# Mutations at the interface of a nanobody and the ADP-ribose pyrophosphatase YjhB

The target was YjhB, a NUDIX-family ADP-ribose pyrophosphatase from Rhizobiaceae, or possibly one domain of it.

Target sequence: MTASPPPALASSAIVVRNGRYLLVRRSKPPSADMFAFPGGRAEPGETPAETAVRELFEETGITGSVPVLFATYDLPVDTADGAGGRHFFLSVFRVEADIDAEAVAGDDAASLGWYTAAEIADLPAPPSVRDCIARLEAMRE

Starting nanobody (VHH): DVQLVESGGGLVQPGGSLRLSCAASESISSIYVLAWYRQGPGEQRELVAVIFLGGKTKYADSVKGRFTISRDNAKNMVYLLMSNLRPEDTAVYYCNRGASAPWGQGTQVTVSS

This is the structural model for those sequences.
Amino acid sequence: MTASPPPALASSAIVVRNGRYLLVRRSKPPSADMFAFPGGRAEPGETPAETAVRELFEETGITGSVPVLFATYDLPVDTADGAGGRHFFLSVFRVEADIDAEAVAGDDAASLGWYTAAEIADLPAPPSVRDCIARLEAMRE
Amino acid sequence: DVQLVESGGGLVQPGGSLRLSCAASESISSIYVLAWYRQGPGEQRELVAVIFLGGKTKYADSVKGRFTISRDNAKNMVYLLMSNLRPEDTAVYYCNRGASAPWGQGTQVTVSS
């Protein structure tokens, strides 16, 4: 093969409740114990927004609505986001969910939780997650 | 706010078929997740089938191969085609945009000889 493959498309969903961000803890190597927004690879024919809402449901049971694109990241194969050596283009959406929604970890996540920005600072999290949190916290002022 | 009203339930013999319908009060073309749930006597409500805006579907293991969820955005309808029904499929069936939305009255399906 003489040409690099195009990046795989992935999306994730930011859900905020009472100043806390929904994160999932990854259960599989090499990213085991990394905390990230719910998300994953696009299915054939999905838009980035559809991917974000579907992955949110699959990983947490939360039905999201009104996905709004917040940020994009080009994640080369050696990225700290733990992409397993695959080039990804990540679209991150802010997604609304019912304030009373219960989140239940799916098969791919070791656990999930609601974390403040301060708590996330002490967690192993990808640079894209840290960037999104920093930007969102700056908007709250 | 979108209201979802279920219909199409009834009494059916084992091995029979039914099609449940869910009518939405407003357009569903921008609703990313639509699902059927059921609750049997004395049981917790459980997810049966889900359809995403892009058309992907997922099913509970207990109904795979027998039930088919579909959506018709033009008619604002969600359907559940149930085939090869068993007594354990007896339940009230609910259509919903996910667990967080208010539940309707549901539609009773009873599978009995």

The site centred on a helical stretch of the target, where hydrophobic Ala49, Val53 and Phe57 lay among charged Glu50, Arg54 and Glu58. Loops contributed Glu43, Glu46, Thr63, Gly64, Pro67, Asp98 and Asp100. Residues are numbered sequentially along each chain, rather than by an antibody scheme.

All structures and binding effects were computed, and none was measured. Each step mutated the incumbent, the best design up to that point, and was compared with it.

## Step 1: S100L

The S100L mutant was predicted to bind less avidly than the incumbent. The nanobody's Ser100, in CDR3, had only grazed target Asp98, and the leucine variant could not be placed reliably on the target. A hydrophobic side chain may have been a poor neighbour for this acidic loop.

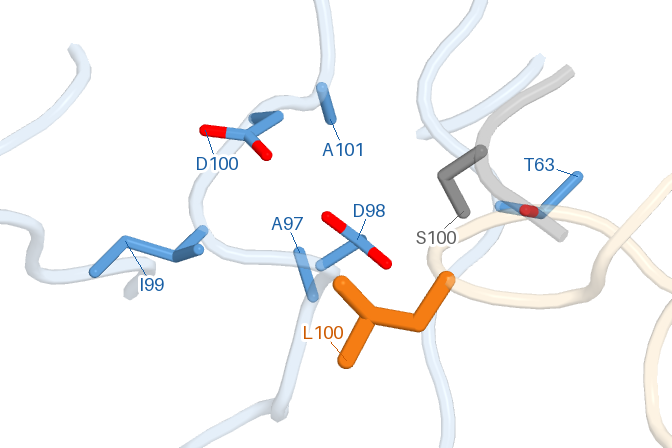
S100L is overlaid on the earlier pose near target Asp98 and Asp100, with the old side chain gray, the new one orange and target residues blue. These views use one predicted model apiece and draw its polar contacts as dashes; the discussion ignores those that don't recur across predictions.

## Step 2: Y32W and V33G

It seemed from the modelling that Y32W with V33G left affinity lower. In CDR1, Tyr32 had rested against target Ala49, Glu50, Val53 and Pro67, while Val33 touched target Thr63. No dependable pose emerged for the mutant. The larger indole may have fitted badly, or glycine may have left a gap and loosened the loop.

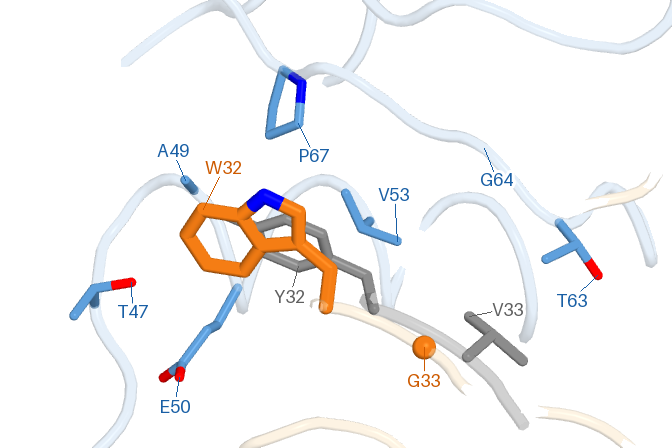
Y32W and V33G are shown with target Ala49, Glu50, Val53, Thr63 and Pro67.

## Step 3: Y32F and R97F

Against the target, Y32F with R97F made for a worse binder in the prediction. The first mutation removed the hydroxyl of Tyr32. The second put an aromatic ring in place of CDR3 Arg97, which had brushed target Thr63 and Ser65. The binding mode became uncertain, and neither change could be blamed individually.

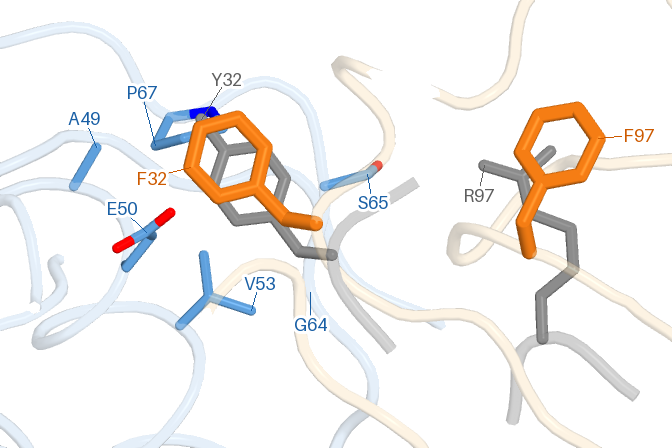
Y32F and R97F are shown with target Glu50, Val53, Ser65 and Pro67.

## Step 4: Y32I

Y32I was expected to weaken binding, and it gave no trustworthy model of the complex. Isoleucine is hydrophobic, but shorter than tyrosine and branched near the backbone. It probably could not cover the surface from target Ala49 and Val53 to Pro67 as the flat ring had.

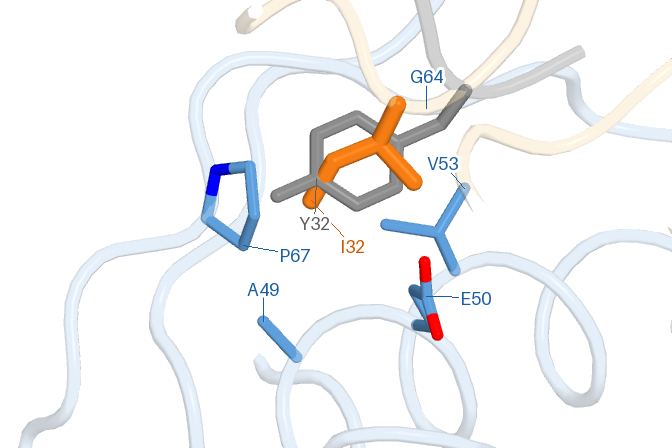
Y32I is shown with target Ala49, Glu50, Val53 and Pro67.

## Step 5: V50L

Relative to the incumbent, V50L made the nanobody a poorer predicted binder. Val50, in CDR2, had met target Phe57 alongside the nanobody's Phe52 and framework Leu47. With leucine, the placement was unresolved. The cluster around Phe57 may have lacked room for even one more carbon.

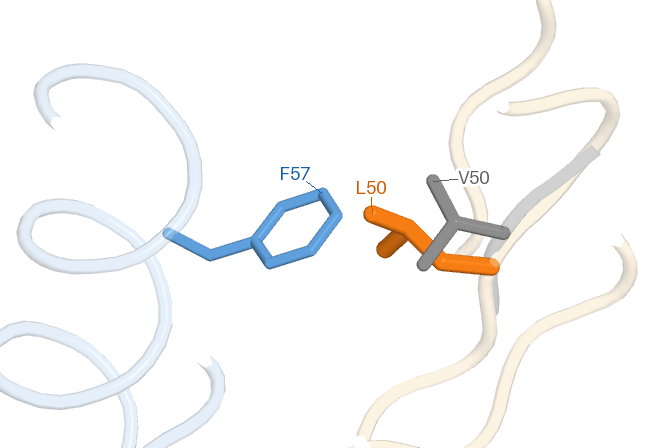
V50L is shown beside target Phe57.

## Step 6: L53K and K58R

The complex bearing L53K and K58R was likely tighter than the incumbent's, according to the model. In CDR2, Leu53 had scarcely reached target Glu50, whereas Lys53 formed a salt bridge with it. Arg58 preserved the salt bridge that Lys58 had made with target Glu58, although it lay near the like-charged target Arg54.

The pose also shifted, bringing the nanobody's Val33 against target Phe57. The new ion pair was a plausible source of the gain, but this step did not separate the mutations. Both were carried forward.

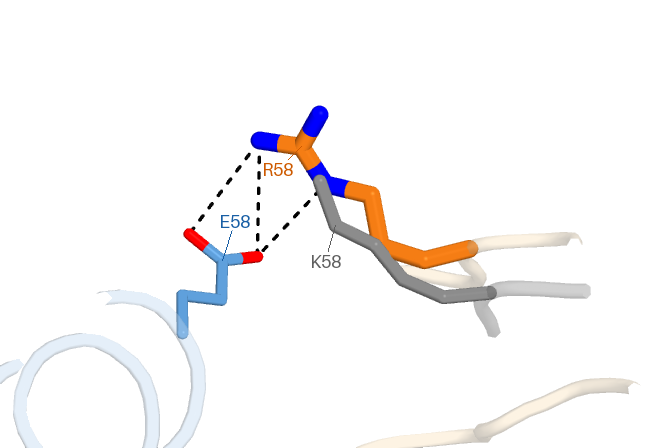
K58R is shown beside target Glu58.

## Step 7: K56T

The K56T mutant was predicted to bind more avidly and became the incumbent. CDR2 Lys56 had originally formed salt bridges with target Glu43 and Glu58, close to target Arg54, but by this stage only its packing against Glu43 remained. Threonine instead nestled against Arg54. A short, neutral residue probably suited a position so near that positive charge.

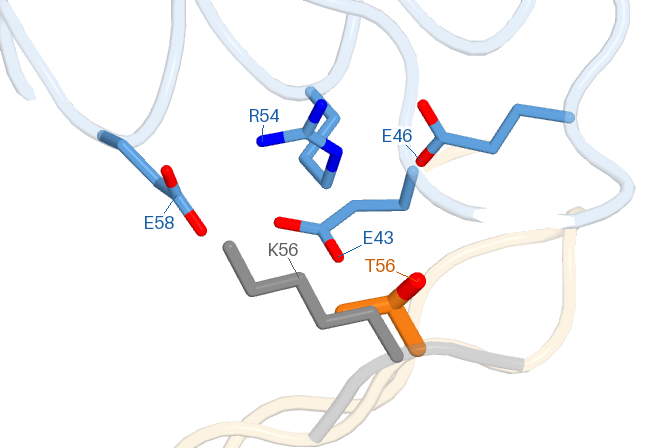
K56T is shown among target Glu43, Glu46, Arg54 and Glu58.

## Step 8: Y32N

It appeared from the computation that Y32N left affinity much lower. In the incumbent, Tyr32 lay against target Glu50, Val53 and Pro67, while the asparagine variant had no credible docking position. As with isoleucine, the likely cause was loss of the broad ring, here compounded by placing a polar amide against largely nonpolar surface.

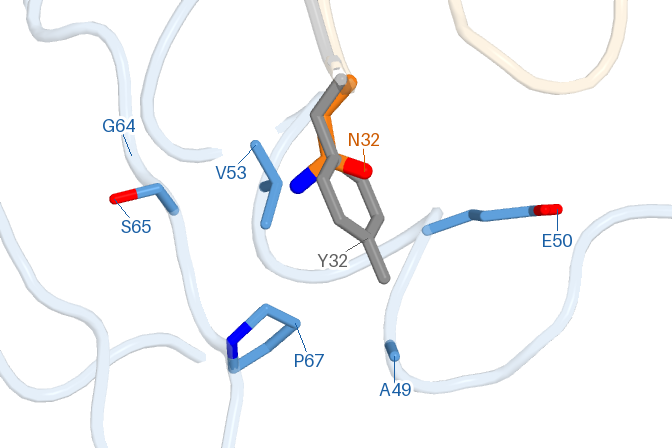
Y32N is overlaid on the earlier pose near target Glu50, Val53 and Pro67.

## Step 9: F52Y and S100R

Against the target, F52Y with S100R made for a far worse binder in the prediction. The nanobody's Phe52 had leaned on target Arg54 and Phe57, and Ser100 by now sat against target Asp98. Arginine might in principle have paired with that aspartate, but the mutant could not be positioned with confidence. Its bulk, the added tyrosine hydroxyl or both may have been responsible.

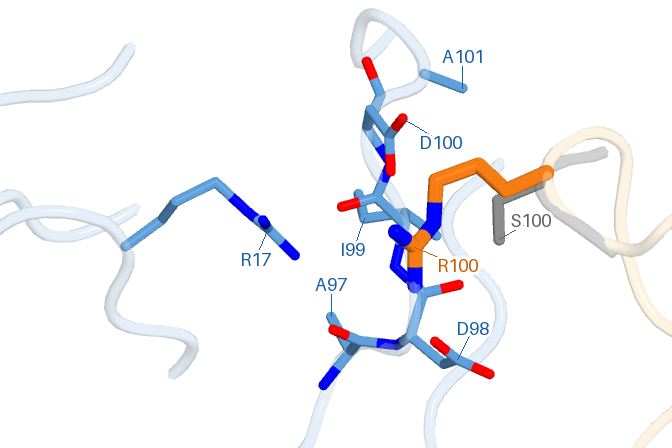
S100R is overlaid on the earlier pose near target Asp98 and Asp100.

## Step 10: F52W and T56Q

F52W with T56Q was expected to weaken binding greatly. Both original CDR2 residues had touched target Arg54, and Phe52 had also met target Phe57. Enlarging both may have crowded this surface, although no reliable pose was available to show it, and their separate effects were unknown.

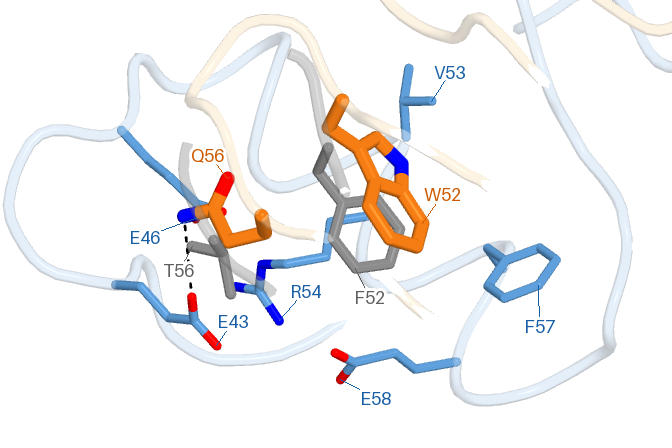
F52W and T56Q are shown with target Glu43, Arg54, Phe57 and Glu58.

## Step 11: G54R

Relative to the incumbent, G54R made the nanobody a much poorer predicted binder. Gly54, in CDR2, had made only marginal contact with target Glu50. Despite the nearby acid, arginine yielded no well-defined complex. The loop may have needed either the space glycine leaves or the backbone angles it permits.

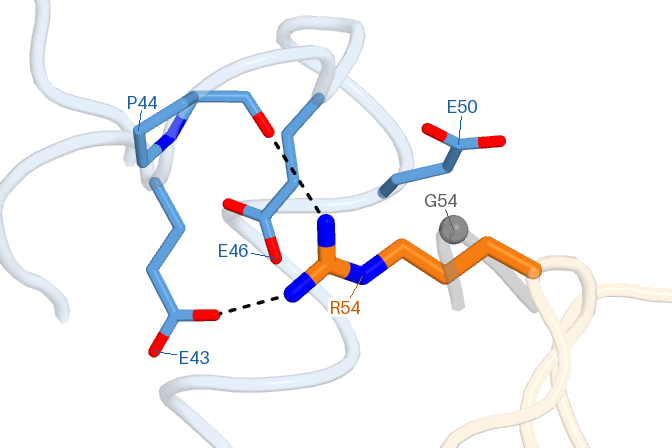
G54R is shown near target Glu43, Glu46 and Glu50.

## Step 12: T56R

The modelled complex bearing T56R was likely looser than the incumbent's. Arg56 exchanged threonine's contact with target Arg54 for packing and a salt bridge with target Glu43, plus a hydrogen bond to the backbone of target Pro44. Elsewhere, the nanobody's Tyr32 and Ala99 gained contacts with target Ala49 and Ala97, respectively.

However, Arg56 brought positive charge back beside target Arg54, and the nanobody's Val33 lost touch with target Phe57. These costs apparently outweighed the new interactions.

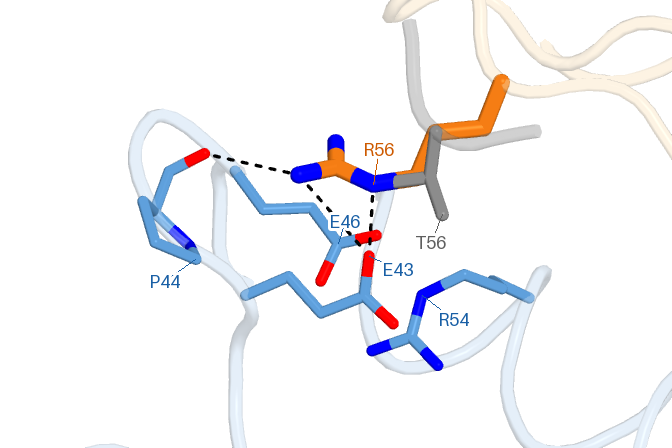
T56R is shown with target Glu43, Pro44, Glu46 and Arg54.

## Step 13: G54K

The G54K mutant was predicted to bind far less avidly than the incumbent. Where the nanobody's glycine had skimmed target Glu50, lysine left the binding geometry undetermined. Its slimmer tip did not avoid the failure seen with arginine, again suggesting limits on space or loop conformation.

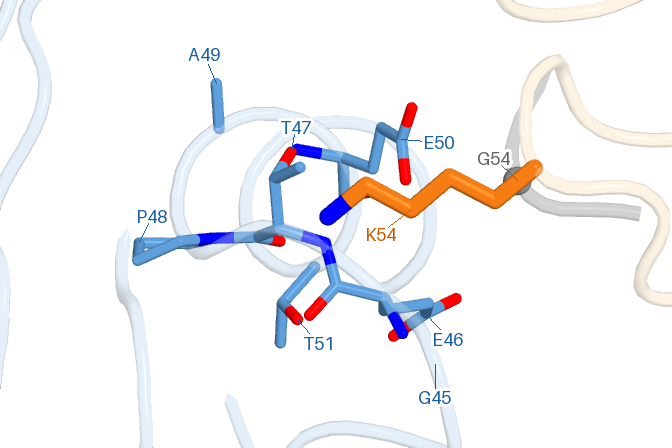
G54K is overlaid on the earlier pose near target Glu46, Thr47 and Glu50.

## Step 14: K53L

It seemed that the reversion K53L left predicted affinity lower. The nanobody's Leu53 still touched target Glu50, as lysine had, but could not form the salt bridge. This single change supported a contribution from Lys53 to the gain in step 6, most likely through its charge.

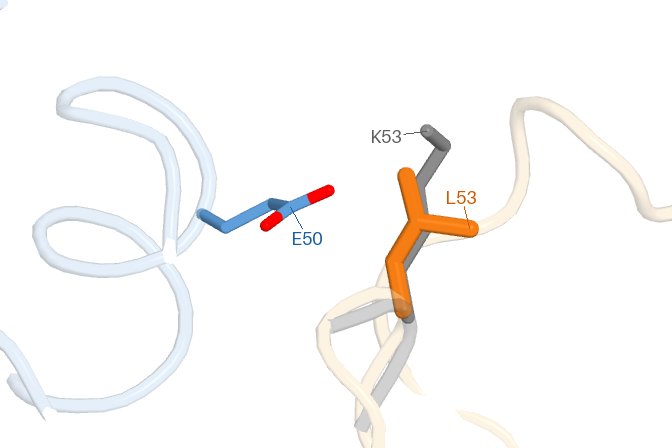
K53L is shown beside target Glu50.

## Step 15: S29A

Against the target, S29A made for a better binder in the prediction and was carried forward. Neither serine nor alanine at this CDR1 position made a persistent contact with the target, so the contacts did not explain the gain. An indirect effect on the loop's shape was possible.

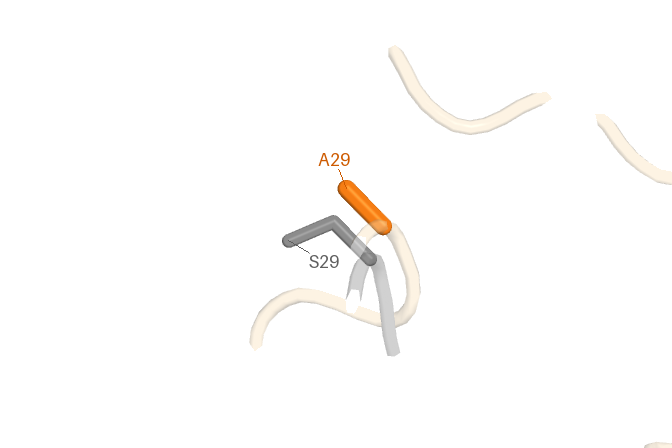
S29A is shown with no target residue close enough to be drawn.

## Step 16: G54T and R97I

G54T with R97I was expected to weaken binding severely, and no convincing pose was found. The nanobody's Gly54 had lain at the edge of target Glu50, and Arg97 had been linked to target Thr63 by a backbone hydrogen bond. The result agreed with the earlier glycine replacements, but isoleucine could also have disturbed CDR3.

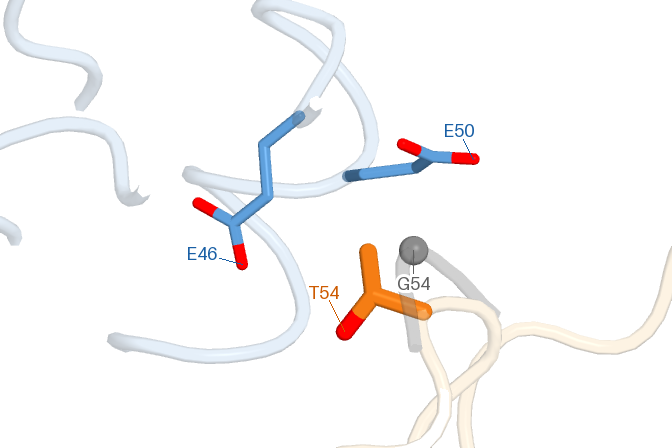
G54T is shown near target Glu46 and Glu50.

## Step 17: R58P

Relative to the incumbent, R58P made the nanobody a much poorer predicted binder. Despite its proximity to target Arg54, Arg58 had by then formed salt bridges with both target Glu43 and Glu58, and it also lay against the latter. The proline variant had no assured placement. Proline removes the charge and constrains the backbone, and either effect could have mattered.

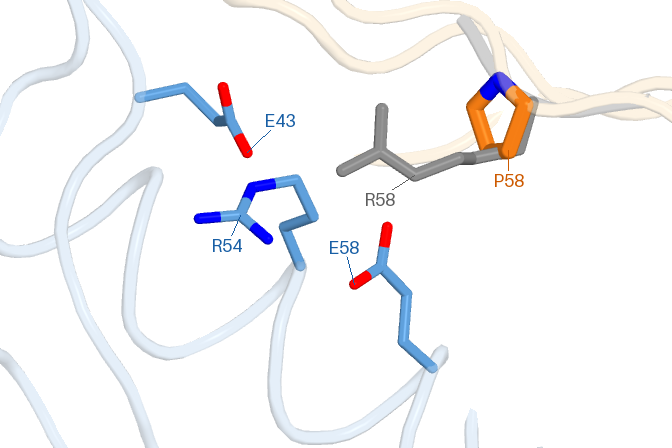
R58P is overlaid on the earlier pose near target Glu43, Arg54 and Glu58.

## Step 18: T56F

The modelled complex bearing T56F was likely much looser than the incumbent's. Phenylalanine lay against target Glu43 and Glu46 instead of Arg54, and the nanobody's Phe52 lost a contact with target Glu58. A nonpolar ring offers little to two carboxylates. Since it was uncharged, its failure suggested that size mattered at position 56 as well as charge.

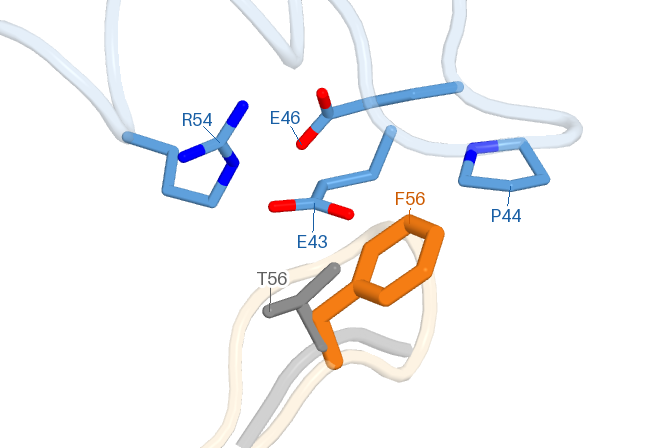
T56F is shown with target Glu43, Pro44, Glu46 and Arg54.

## The resulting design

The best design carried S29A, L53K, K56T and K58R. It was predicted to bind far better than the starting nanobody, although confidence in its modelled interface was only moderate.

Final sequence: DVQLVESGGGLVQPGGSLRLSCAASESIASIYVLAWYRQGPGEQRELVAVIFKGGTTRYADSVKGRFTISRDNAKNMVYLLMSNLRPEDTAVYYCNRGASAPWGQGTQVTVSS

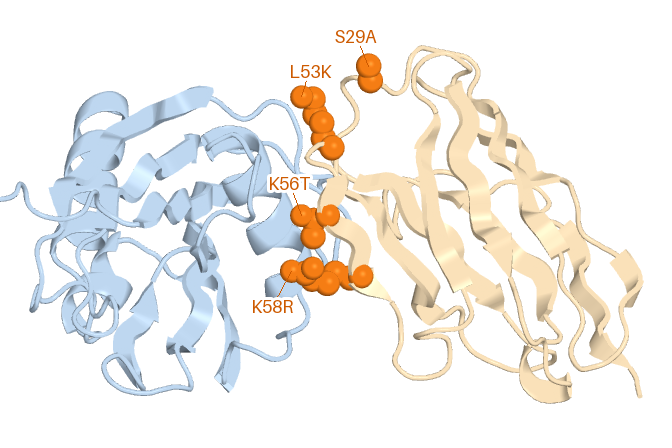
The final complex is shown with the target pale blue, the nanobody pale orange and the side chains that differ from the start as orange spheres.

## What the target wanted from a binder

The predictions favored a closely fitted hydrophobic centre. The nanobody's Val33, Leu47, Val50 and Phe52 gathered around target Phe57, while Tyr32 covered target Glu50, Val53 and Pro67. Larger residues at positions 50 and 52 and every replacement of Tyr32 fared worse, although the aromatic swaps were tested only alongside other mutations.

Around this centre, the predictions favored positive charge at particular positions: Lys53 opposite target Glu50, and Arg58 between target Glu43 and Glu58, though arginine's advantage over lysine was never isolated. Position 56 did best with small, neutral threonine against target Arg54. In CDR3, Arg97 and Ser100 provided hydrogen bonds to target Thr63 and Asp98, and in CDR1 Ala29 was preferred without any steady contact.

The predictions argued against replacing the nanobody's Gly54, introducing proline at position 58, or placing long or bulky side chains at positions 56 and 100. Although the site was acidic, added positive charge was favored only where it could apparently reach a carboxylate without disturbing the fit around it.